A design review of a minibinder against the SUKH-4 immunity protein

The starting design is a three-helix minibinder of 63 residues: PPSMDQLTPKQRRRLRKHDRKTPEEEAAFEALKAALRAGDAEESVRALERFRSIRLARWLREQ

Its target is the SUKH-4 immunity protein: MTQIISKENRLNELLNFGFPKEFIENIGKIPEIAYRVEDVEGAYFYLPTILSYTILNGKSILPIYGSGESFWVLIDDNESQKIIKFELECDQIYTDYGDNWELLLMDIMIEYFDDHIDDEIGIEKFQSVANKIGFNKSEALFGLRNLSIDEYNEKPEDMEQWRNEIAKELKILTS

The two are predicted to dock like this:
């Protein structure tokens, strides 16, 4: 049966899965990324409308965080748990992270980097944000300062391949 | 007949880039939120499907 894990059990379940305590405690509270990493209130509000979605049906669903009508959830199908991103209006997995919470944190930092590519933020600010979510590889990732907005907006497939190559370099993904 | 669920995530990103809701789409989305606030699960599902249909149809006409 499809069910949403209640807020009162959320913290313990996310910690047991392996997320850094910093990440869980700071969701929705990090000003530099609050527009992309919002609290879970939206997810708990909207998810009841889509329990019949094939990507969710028959699973336990645990909201991690949200951003507008996009949701990051931990789903459990009685065999394994995995992190997925999807959108309210589409019954398809947008991103499948498997059990790799570190890859999710890297994607959060990449979005922060991209949003500020023209602002010339320094390594200290970048590391400060990374520390608030418990991402430990920020110095190596900081080299993304030269990635253009056009590369992200016009070549989505190239961007996913590019992201995966960086994750392999950082030992976040295995080959 | 196409639906939102037949689009890949990449196709949806391209269709929704820089896009804002029209007044009709906004009204449909507000109806979804109203049904959710009222606790009306069946109406919430119907309202979401209406919103998805209106939005996809408009996006496809504009491509």
């Amino acid at each position: 049966m499809t069910q949403i894990i209640s807020k009162e059990n959320r913290l313990n379940e996310l910690l047991n899965f392996g997320f850094p305590k910093e990440f869980i405690e700071n969701i929705g509270k990090i000003p530099e990324i609050a527009y992309r990493v919002e609290d879970v209130e939206g997810a708990y509000f909207y998810l009841p409308t889509i329990l019949s979605y094939t990507i969710l049906n028959g699973k336990s669903i645990l909201p991690i965080y949200g951003s507008g009508e996009s949701f990051w959830v931990l789903i459990d199908d009685n065999e394994s748990q995995k992190i997925i991103k999807f959108e309210l209006e589409c019954d398809q997995i947008y991103t499948d992270y498997g059990d790799n919470w570190e890859l999710l944190l890297m994607d959060i930092m990449i979005e922060y980097f991209d949003d500020h590519i023209d602002d010339e933020i320094g390594i200290e600010k970048f590391q400060s944000v990374a520390n608030k979510i418990g991402f430990n590889k920020s110095e190596a990732l900081f080299g993304l300062r030269n990635l253009s907005i056009d590369e992200y907006n016009e070549k989505p497939e190239d961007m996913e391949q590019w992201r995966n190559e960086i994750a392999k370099e950082l030992k976040i993904l295995t080959s | 007949p196409p639906s939102m669920d037949q689009l890949t995530p990449k196709q949806r990103r391209r269709l929704r880039k820089h896009d804002r809701k029209t007044p009709e789409e906004e009204a449909a989305f507000e109806a979804l939120k109203a049904a959710l606030r009222a606790g009306d699960a069946e109406e919430s599902v119907r309202a979401l499907e209406r919103f998805r249909s209106i939005r996809l149809a408009r996006w496809l006409r504009e491509q």

All structures and outcomes described here are computed, not measured.

The binder's opening loop and first helix lie along the target's stretch from E87 to Y94. Its second helix rests F29, K33, L36 and R37 on and around a helical patch formed by target F45, Y46 and T49. Its third helix covers target L88 and E89, and binder arginines R16, R52 and R55 converge on that glutamate. Each design below modifies the working design, meaning the best so far.

M4Y, D5R and R46E together rank worse than the start. In the opening loop, Y4 lies against target Y94 where methionine met E89, and R5 gives up the aspartate's hydrogen bonds to target D91 and Q92. Binder position 46 makes no lasting contact either way. The binder shifts, suggesting that the loop helps hold it in register, and the start remains the working design.

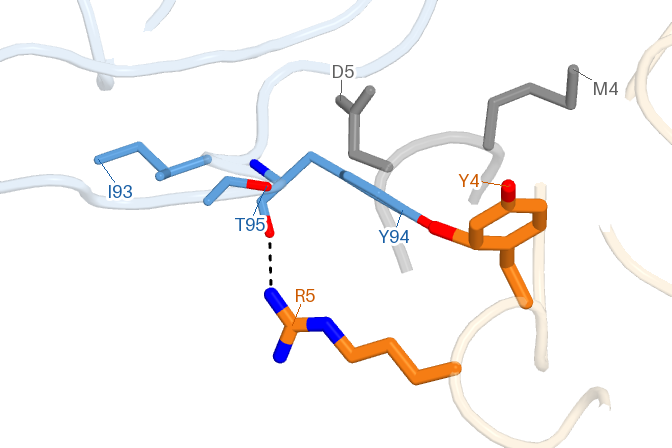
D5R and M4Y near target I93, Y94 and T95, with the old binder overlaid on the new pose, old side chains gray, new ones orange and target residues blue. These views use one predicted model apiece and draw its polar contacts as dashes; only those that persist from model to model count as bonds in the text.

The combination of P9Y, R37I and R52L is predicted to be very damaging. Binder P9 only brushed the target, but R37 rested on target F45 and R52 hydrogen-bonded to the backbone of target E89, a bond leucine's side chain cannot make. The variant cannot be placed reliably, so the cause is uncertain.

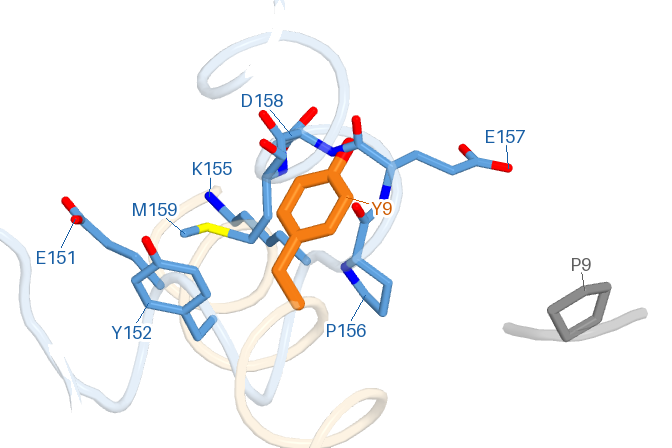
P9Y, overlaid on the earlier pose, near target E151, Y152 and K155 through M159.

With T8I, K33I and F51R, the design ranks far lower. Binder I8 has no stable partner, I33 adds target Y46 to the F45 contact, and R51 trades packing on target E89 for salt bridges to E69 and E89. However, binder F29 loses target Y46, E69 and L88. The new charge pairs may not repay that lost packing.

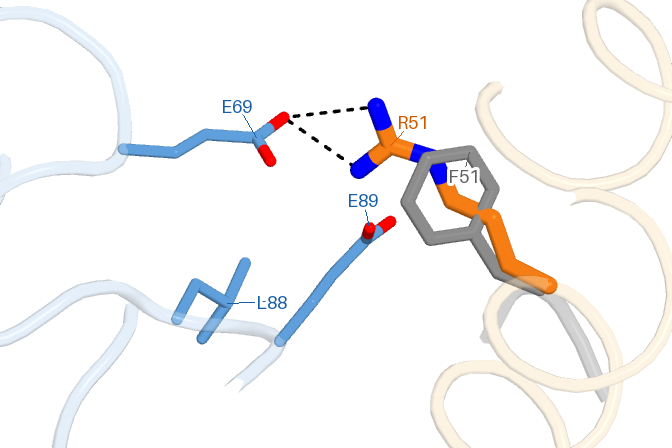
F51R beside target E69, L88 and E89.

R16Y, K17S and R55H are predicted to be harmful as a set. Binder Y16 and H55 still hydrogen-bond to target E89, but the arginines' salt bridges to E87 and E89 are gone. Binder S17 drops a faint contact with target N153, and F29 leaves target L88. Neutral hydrogen bonds seem a poor substitute for positive charge at this acidic spot.

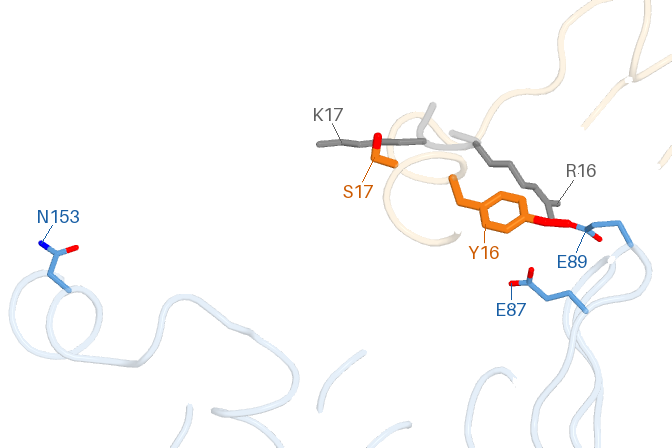
R16Y and K17S with target E87, E89 and N153.

A design carrying D5M, F29Y and K33F ranks much worse. On the second helix, Y29 adds hydrogen bonds to target Y46 and the G68 backbone, and F33 stays on target F45. But binder M5 lets go of target D91 and Q92, the binder moves, and its R37 leaves target F45. Losing the loop's attachment plausibly outweighs the gains.

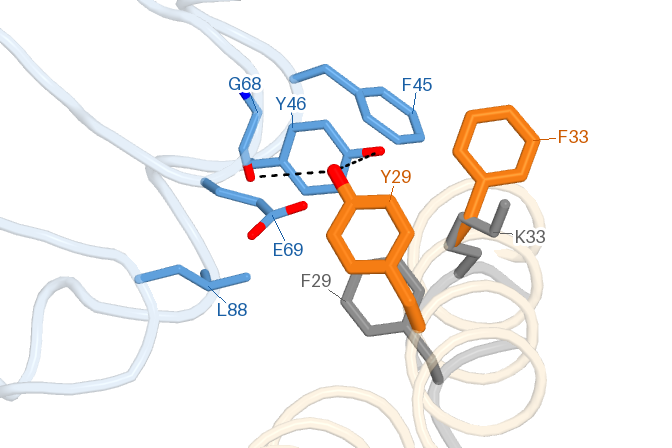
F29Y and K33F with target F45, Y46, G68, E69 and L88.

R12K, R16K and L48F are predicted to destabilize the complex greatly. Previously, binder R12 touched target C90, R16 bridged target E87 and E89, and L48 sat against target L88. Lysine keeps the charge but lacks arginine's broad hydrogen-bonding group, and phenylalanine needs more room than leucine. Either could matter, though no dependable arrangement emerges to show it.

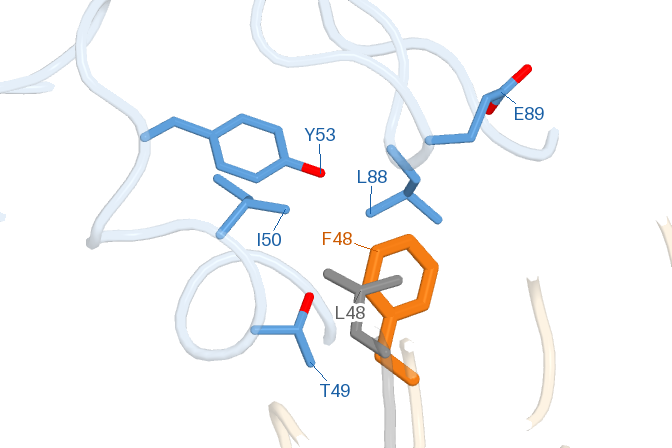
L48F among target T49, I50, Y53, L88 and E89.

Introducing Q6Y, R13M and R52I makes the design rank far worse. Binder Q6 only grazed target Q92, while R13 lay on target Y94 and R52 bonded to the target's E89 backbone. The new contacts are unresolved. Both designs with a hydrophobic residue at binder position 52 fare badly, which hints that the arginine matters without isolating it.

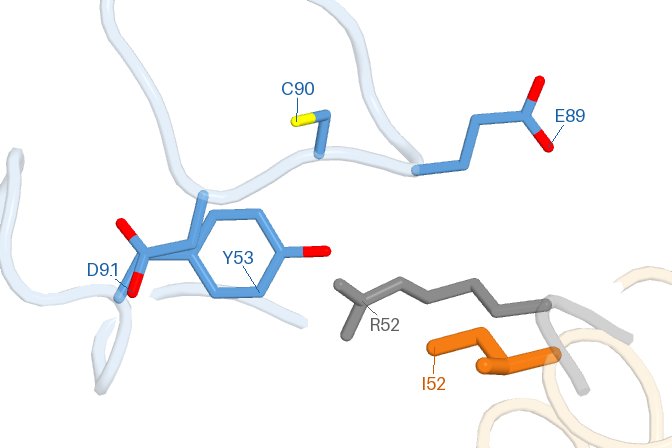
R52I, overlaid on the earlier pose, with target Y53, E89, C90 and D91.

R13D, E43A and F51W together rank better. On the third helix, the larger W51 ring covers target L88 as well as E89, while A43, like the glutamate before it, has no regular contact. Binder D13 hydrogen-bonds to target Y94 where arginine only leaned on it, although it sits near the like-charged target E87. The added packing and bond may outweigh that repulsion. All three mutations enter the working design.

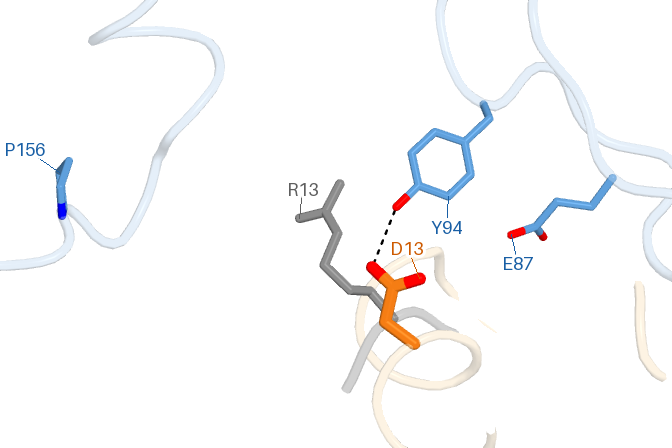
R13D with target E87, Y94 and P156.

D5I, K10R and F29I are predicted to be very harmful. Binder I29 still meets target Y46 and E69, and position 10 is free before and after. Binder I5, however, loses the bonds to target D91 and Q92. The binder shifts, with M4 leaving target E89 and D13 losing its bond to target Y94, which again points toward the loop.

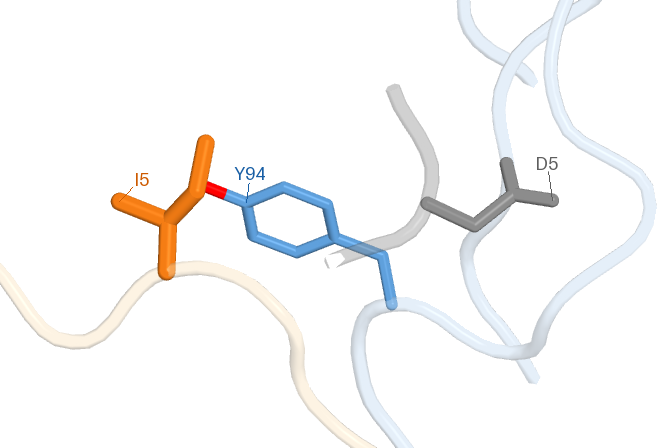
D5I near target Y94, with the old binder overlaid on the new pose.

With P9K, D19S and K33V, the design ranks far higher. Binder K9 keeps proline's packing on target Y94 and adds a hydrogen bond to its backbone, plausibly because lysine has donors that proline lacks. The compact V33 keeps target F45 but not Y46, and binder position 19 stays off the interface. Elsewhere, binder R12 gains a hydrogen bond to target Q92 and L48 reaches target I50. No single mutation can be credited, and all three are carried forward.

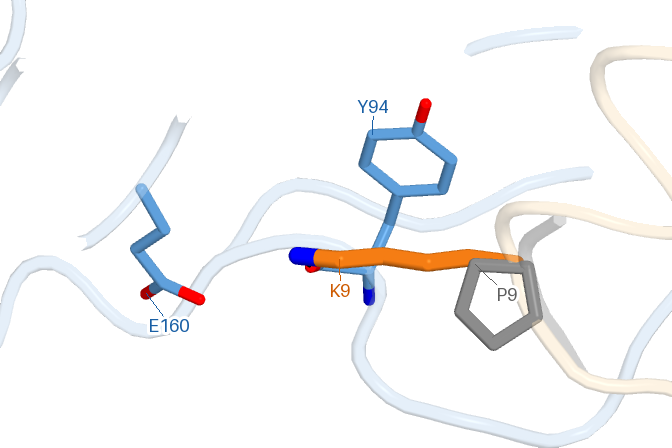
P9K with target Y94 and E160.

The set K9P, L48Y and W51F ranks much lower than this new working design. Two mutations restore starting residues that lacked the Y94 backbone bond and the extra L88 contact on the target. The third puts a large, polar-tipped ring where binder L48 fitted against target T49, I50 and L88. Crowding is possible, but there is no trustworthy placement to confirm it.

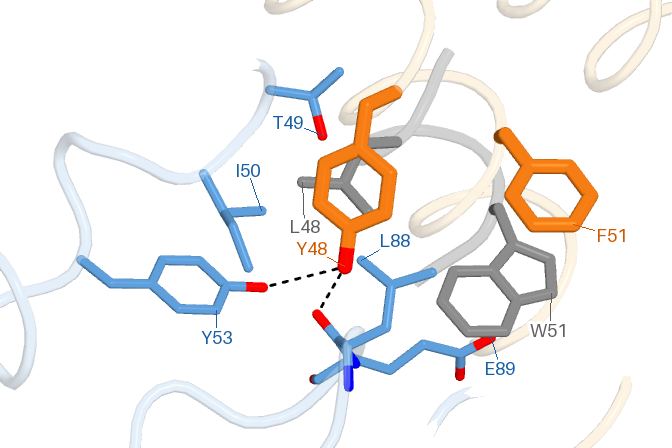
L48Y and W51F with target T49, I50, Y53, L88 and E89.

D5Y, R12L and W51R are predicted to destabilize the complex severely. They replace the aspartate bonded to target D91 and Q92, the arginine that now pairs with target E87, and the ring covering target L88 and E89. The binder finds no clear position, so these changes cannot be weighed separately.

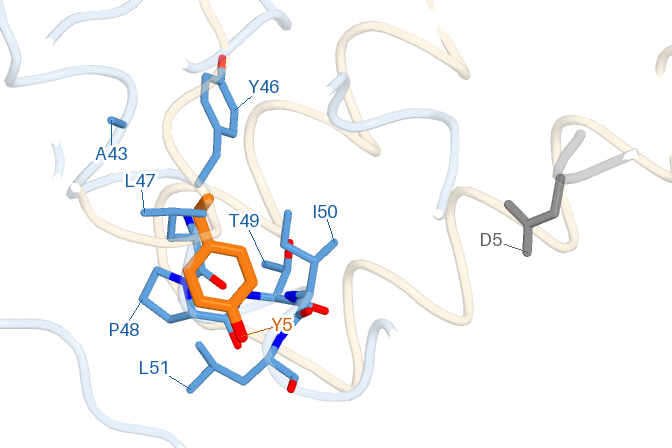
D5Y, overlaid on the earlier pose, near target A43 and Y46 through L51.

Combining R16A, L32V and S44M gives a far lower ranking. Binder A16 cannot bridge target E87 and E89, and V32 loses leucine's light touch on target T49 and L88. The binder docks differently, with M44 on target A34 where serine skimmed T49. Loss of the salt bridges is a likely contributor.

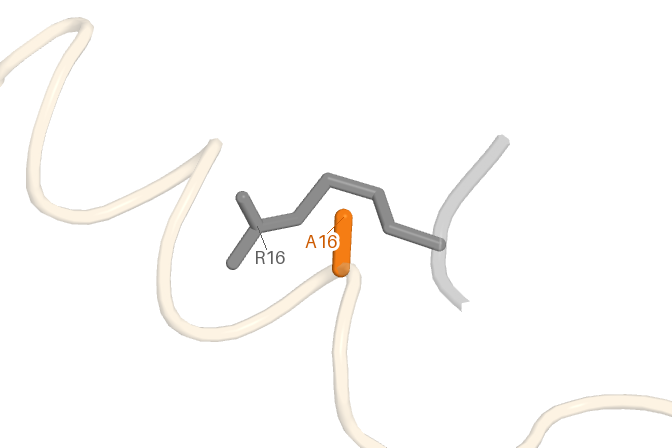
R16A, with the old binder overlaid on the new pose and no target residue near enough to draw.

K9F, L36K and L48F are predicted to be highly damaging. Binder F9 spreads over target C90, Q92 and Y94 but lacks the backbone bond. Neither K36 nor F48 keeps its leucine's contacts, which together spanned target F45, Y46, T49, I50 and L88. The binder shifts and loses loop contacts too. A charge probably suits this largely nonpolar patch poorly.

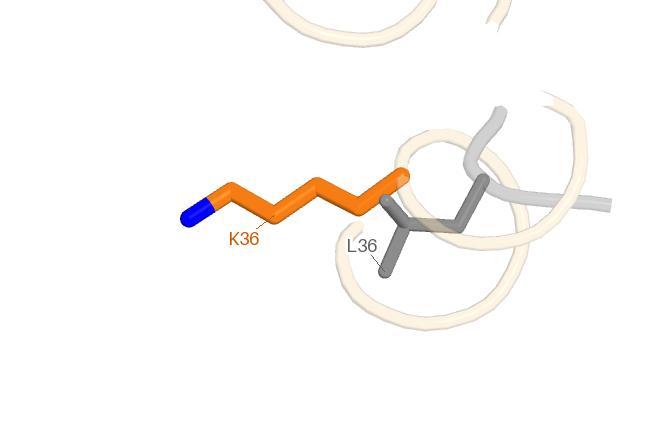
L36K, with the old binder overlaid on the new pose and no target residue within drawing range.

A design with L7F, K9I and R55E ranks far worse. Binder F7 loses the backbone hydrogen bond to target Q92, and I9 touches target Q92 and Y94 without bonding. Binder E55 turns a salt bridge with target E89 into a meeting of like charges. Repulsion and lost bonds could both underlie the accompanying shift, in which binder M4 and D5 also lose contacts.

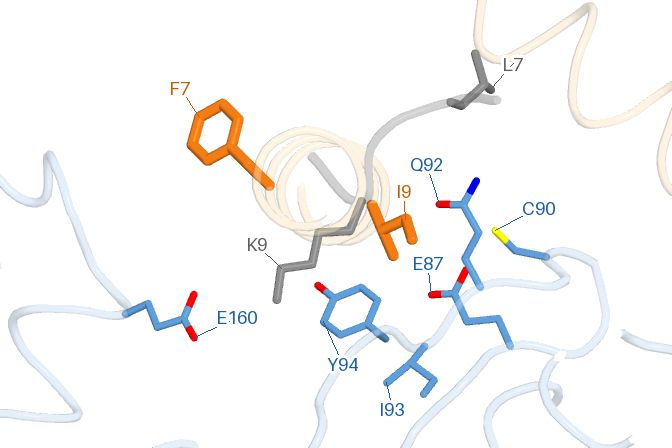
K9I and L7F with target E87, C90, Q92, I93, Y94 and E160.

Q6N, S19D and V33M are predicted to be strongly harmful. Binder position 6 still grazes target Q92, position 19 remains unengaged, and M33 reaches target Y46 as well as F45. Elsewhere, binder R12 slips off target E89 and L48 off target I50. These modest changes do not readily explain so large a drop.

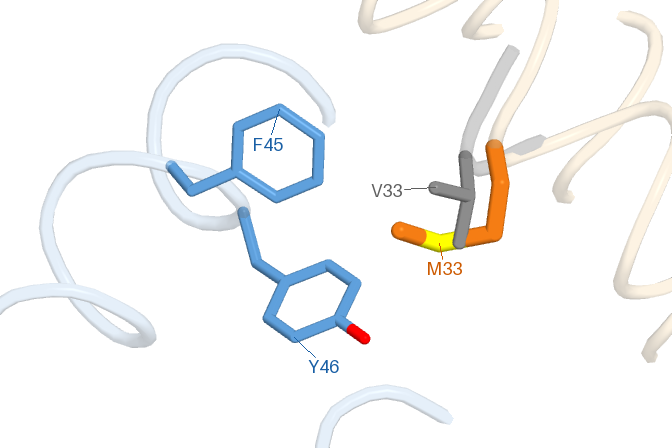
V33M against target F45 and Y46.

With K9Y, V33Y and L36Y, the design ranks much worse. Binder K9 had bonded to target Y94, while V33 and L36 lay against the aromatic patch around target F45. Two tyrosines on neighboring helical turns may be too bulky there, though the variant's placement is too uncertain to tell.

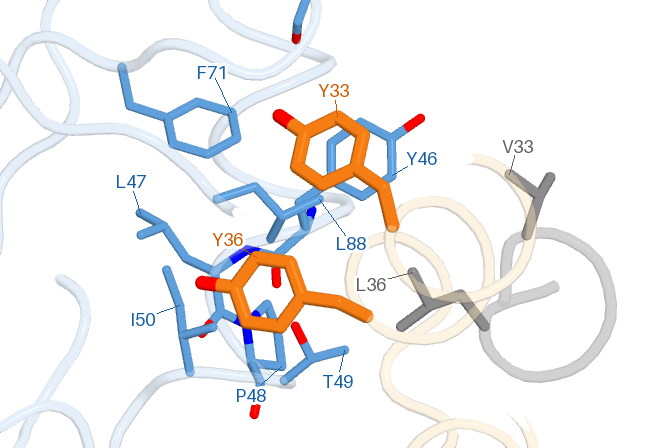
L36Y and V33Y, overlaid on the earlier pose, near target Y46 through I50, G68, F71 and L88.

R16H, V33W and S44Y are predicted to destabilize the complex markedly. Histidine, shorter and mostly neutral, is unlikely to reproduce binder R16's salt bridges to target E87 and E89. The other mutations put large rings where small side chains met target F45 and skimmed T49. No convincing arrangement is found to test either explanation.

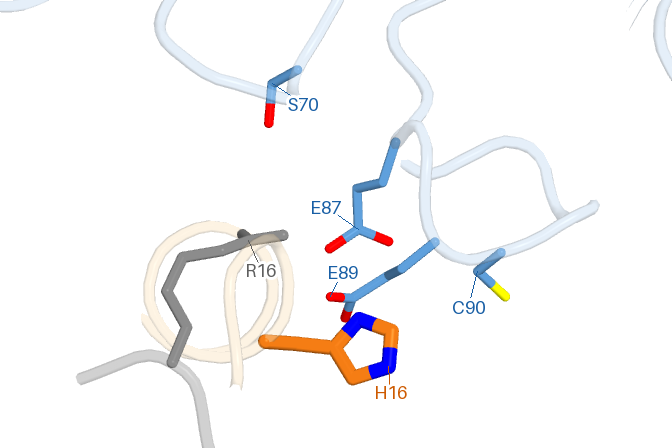
R16H, overlaid on the earlier pose, with target S70, E87, E89 and C90.

D5K, R12H and V33F rank far lower. Binder K5 touches target D91 without the aspartate's hydrogen bonds, H12 bonds to target E87 and Y94 but forms no salt bridge, and F33 stays on target F45. Binder D13 also loses target Y94, and R16 its bridge to target E89, suggesting that these polar contacts depend on one another.

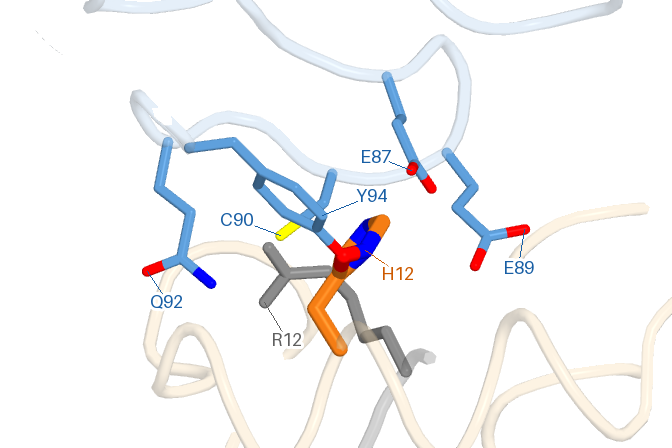
R12H with target E87, E89, C90, Q92 and Y94.

The best design overall carries P9K, R13D, D19S, K33V, E43A and F51W. It ranks far better than the start and has a confidently predicted interface. Its sequence is: PPSMDQLTKKQRDRLRKHSRKTPEEEAAFEALVAALRAGDAEASVRALERWRSIRLARWLREQ

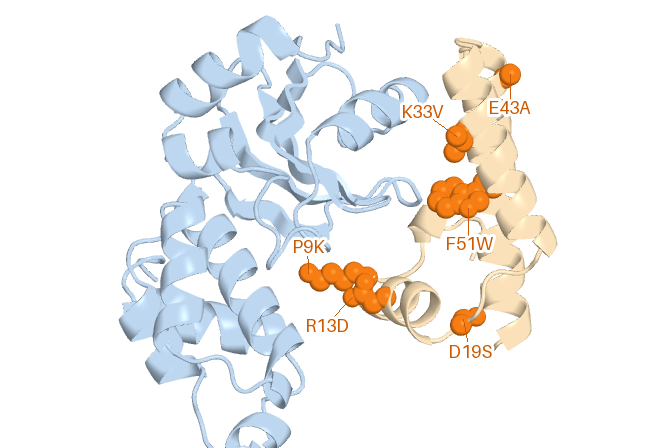
The whole final complex, with the target pale blue, the binder pale orange and side chains that differ from the start as orange spheres.

The predictions favor a binder that surrounds target E87 and E89 with arginines, using R12, R16 and R55 for salt bridges and R52 for a bond to the backbone. They also favor hydrogen bonds along target D91, Q92 and Y94, supplied by binder D5, L7, K9 and D13, with M4 resting on target E89. Every design replacing binder D5 ranks lower, despite that residue's like-charged neighbor on the target.

Across target F45, Y46, T49, I50 and L88, the predictions favor moderate aliphatic side chains at binder V33, L36 and L48, flanked by aromatic F29 and W51 and by R37. They disfavor designs with rings at binder positions 33, 36 or 48, positive charge at 36 or 51, or replacements for the interface arginines. Because the mutations come in groups, each single-position preference remains an inference.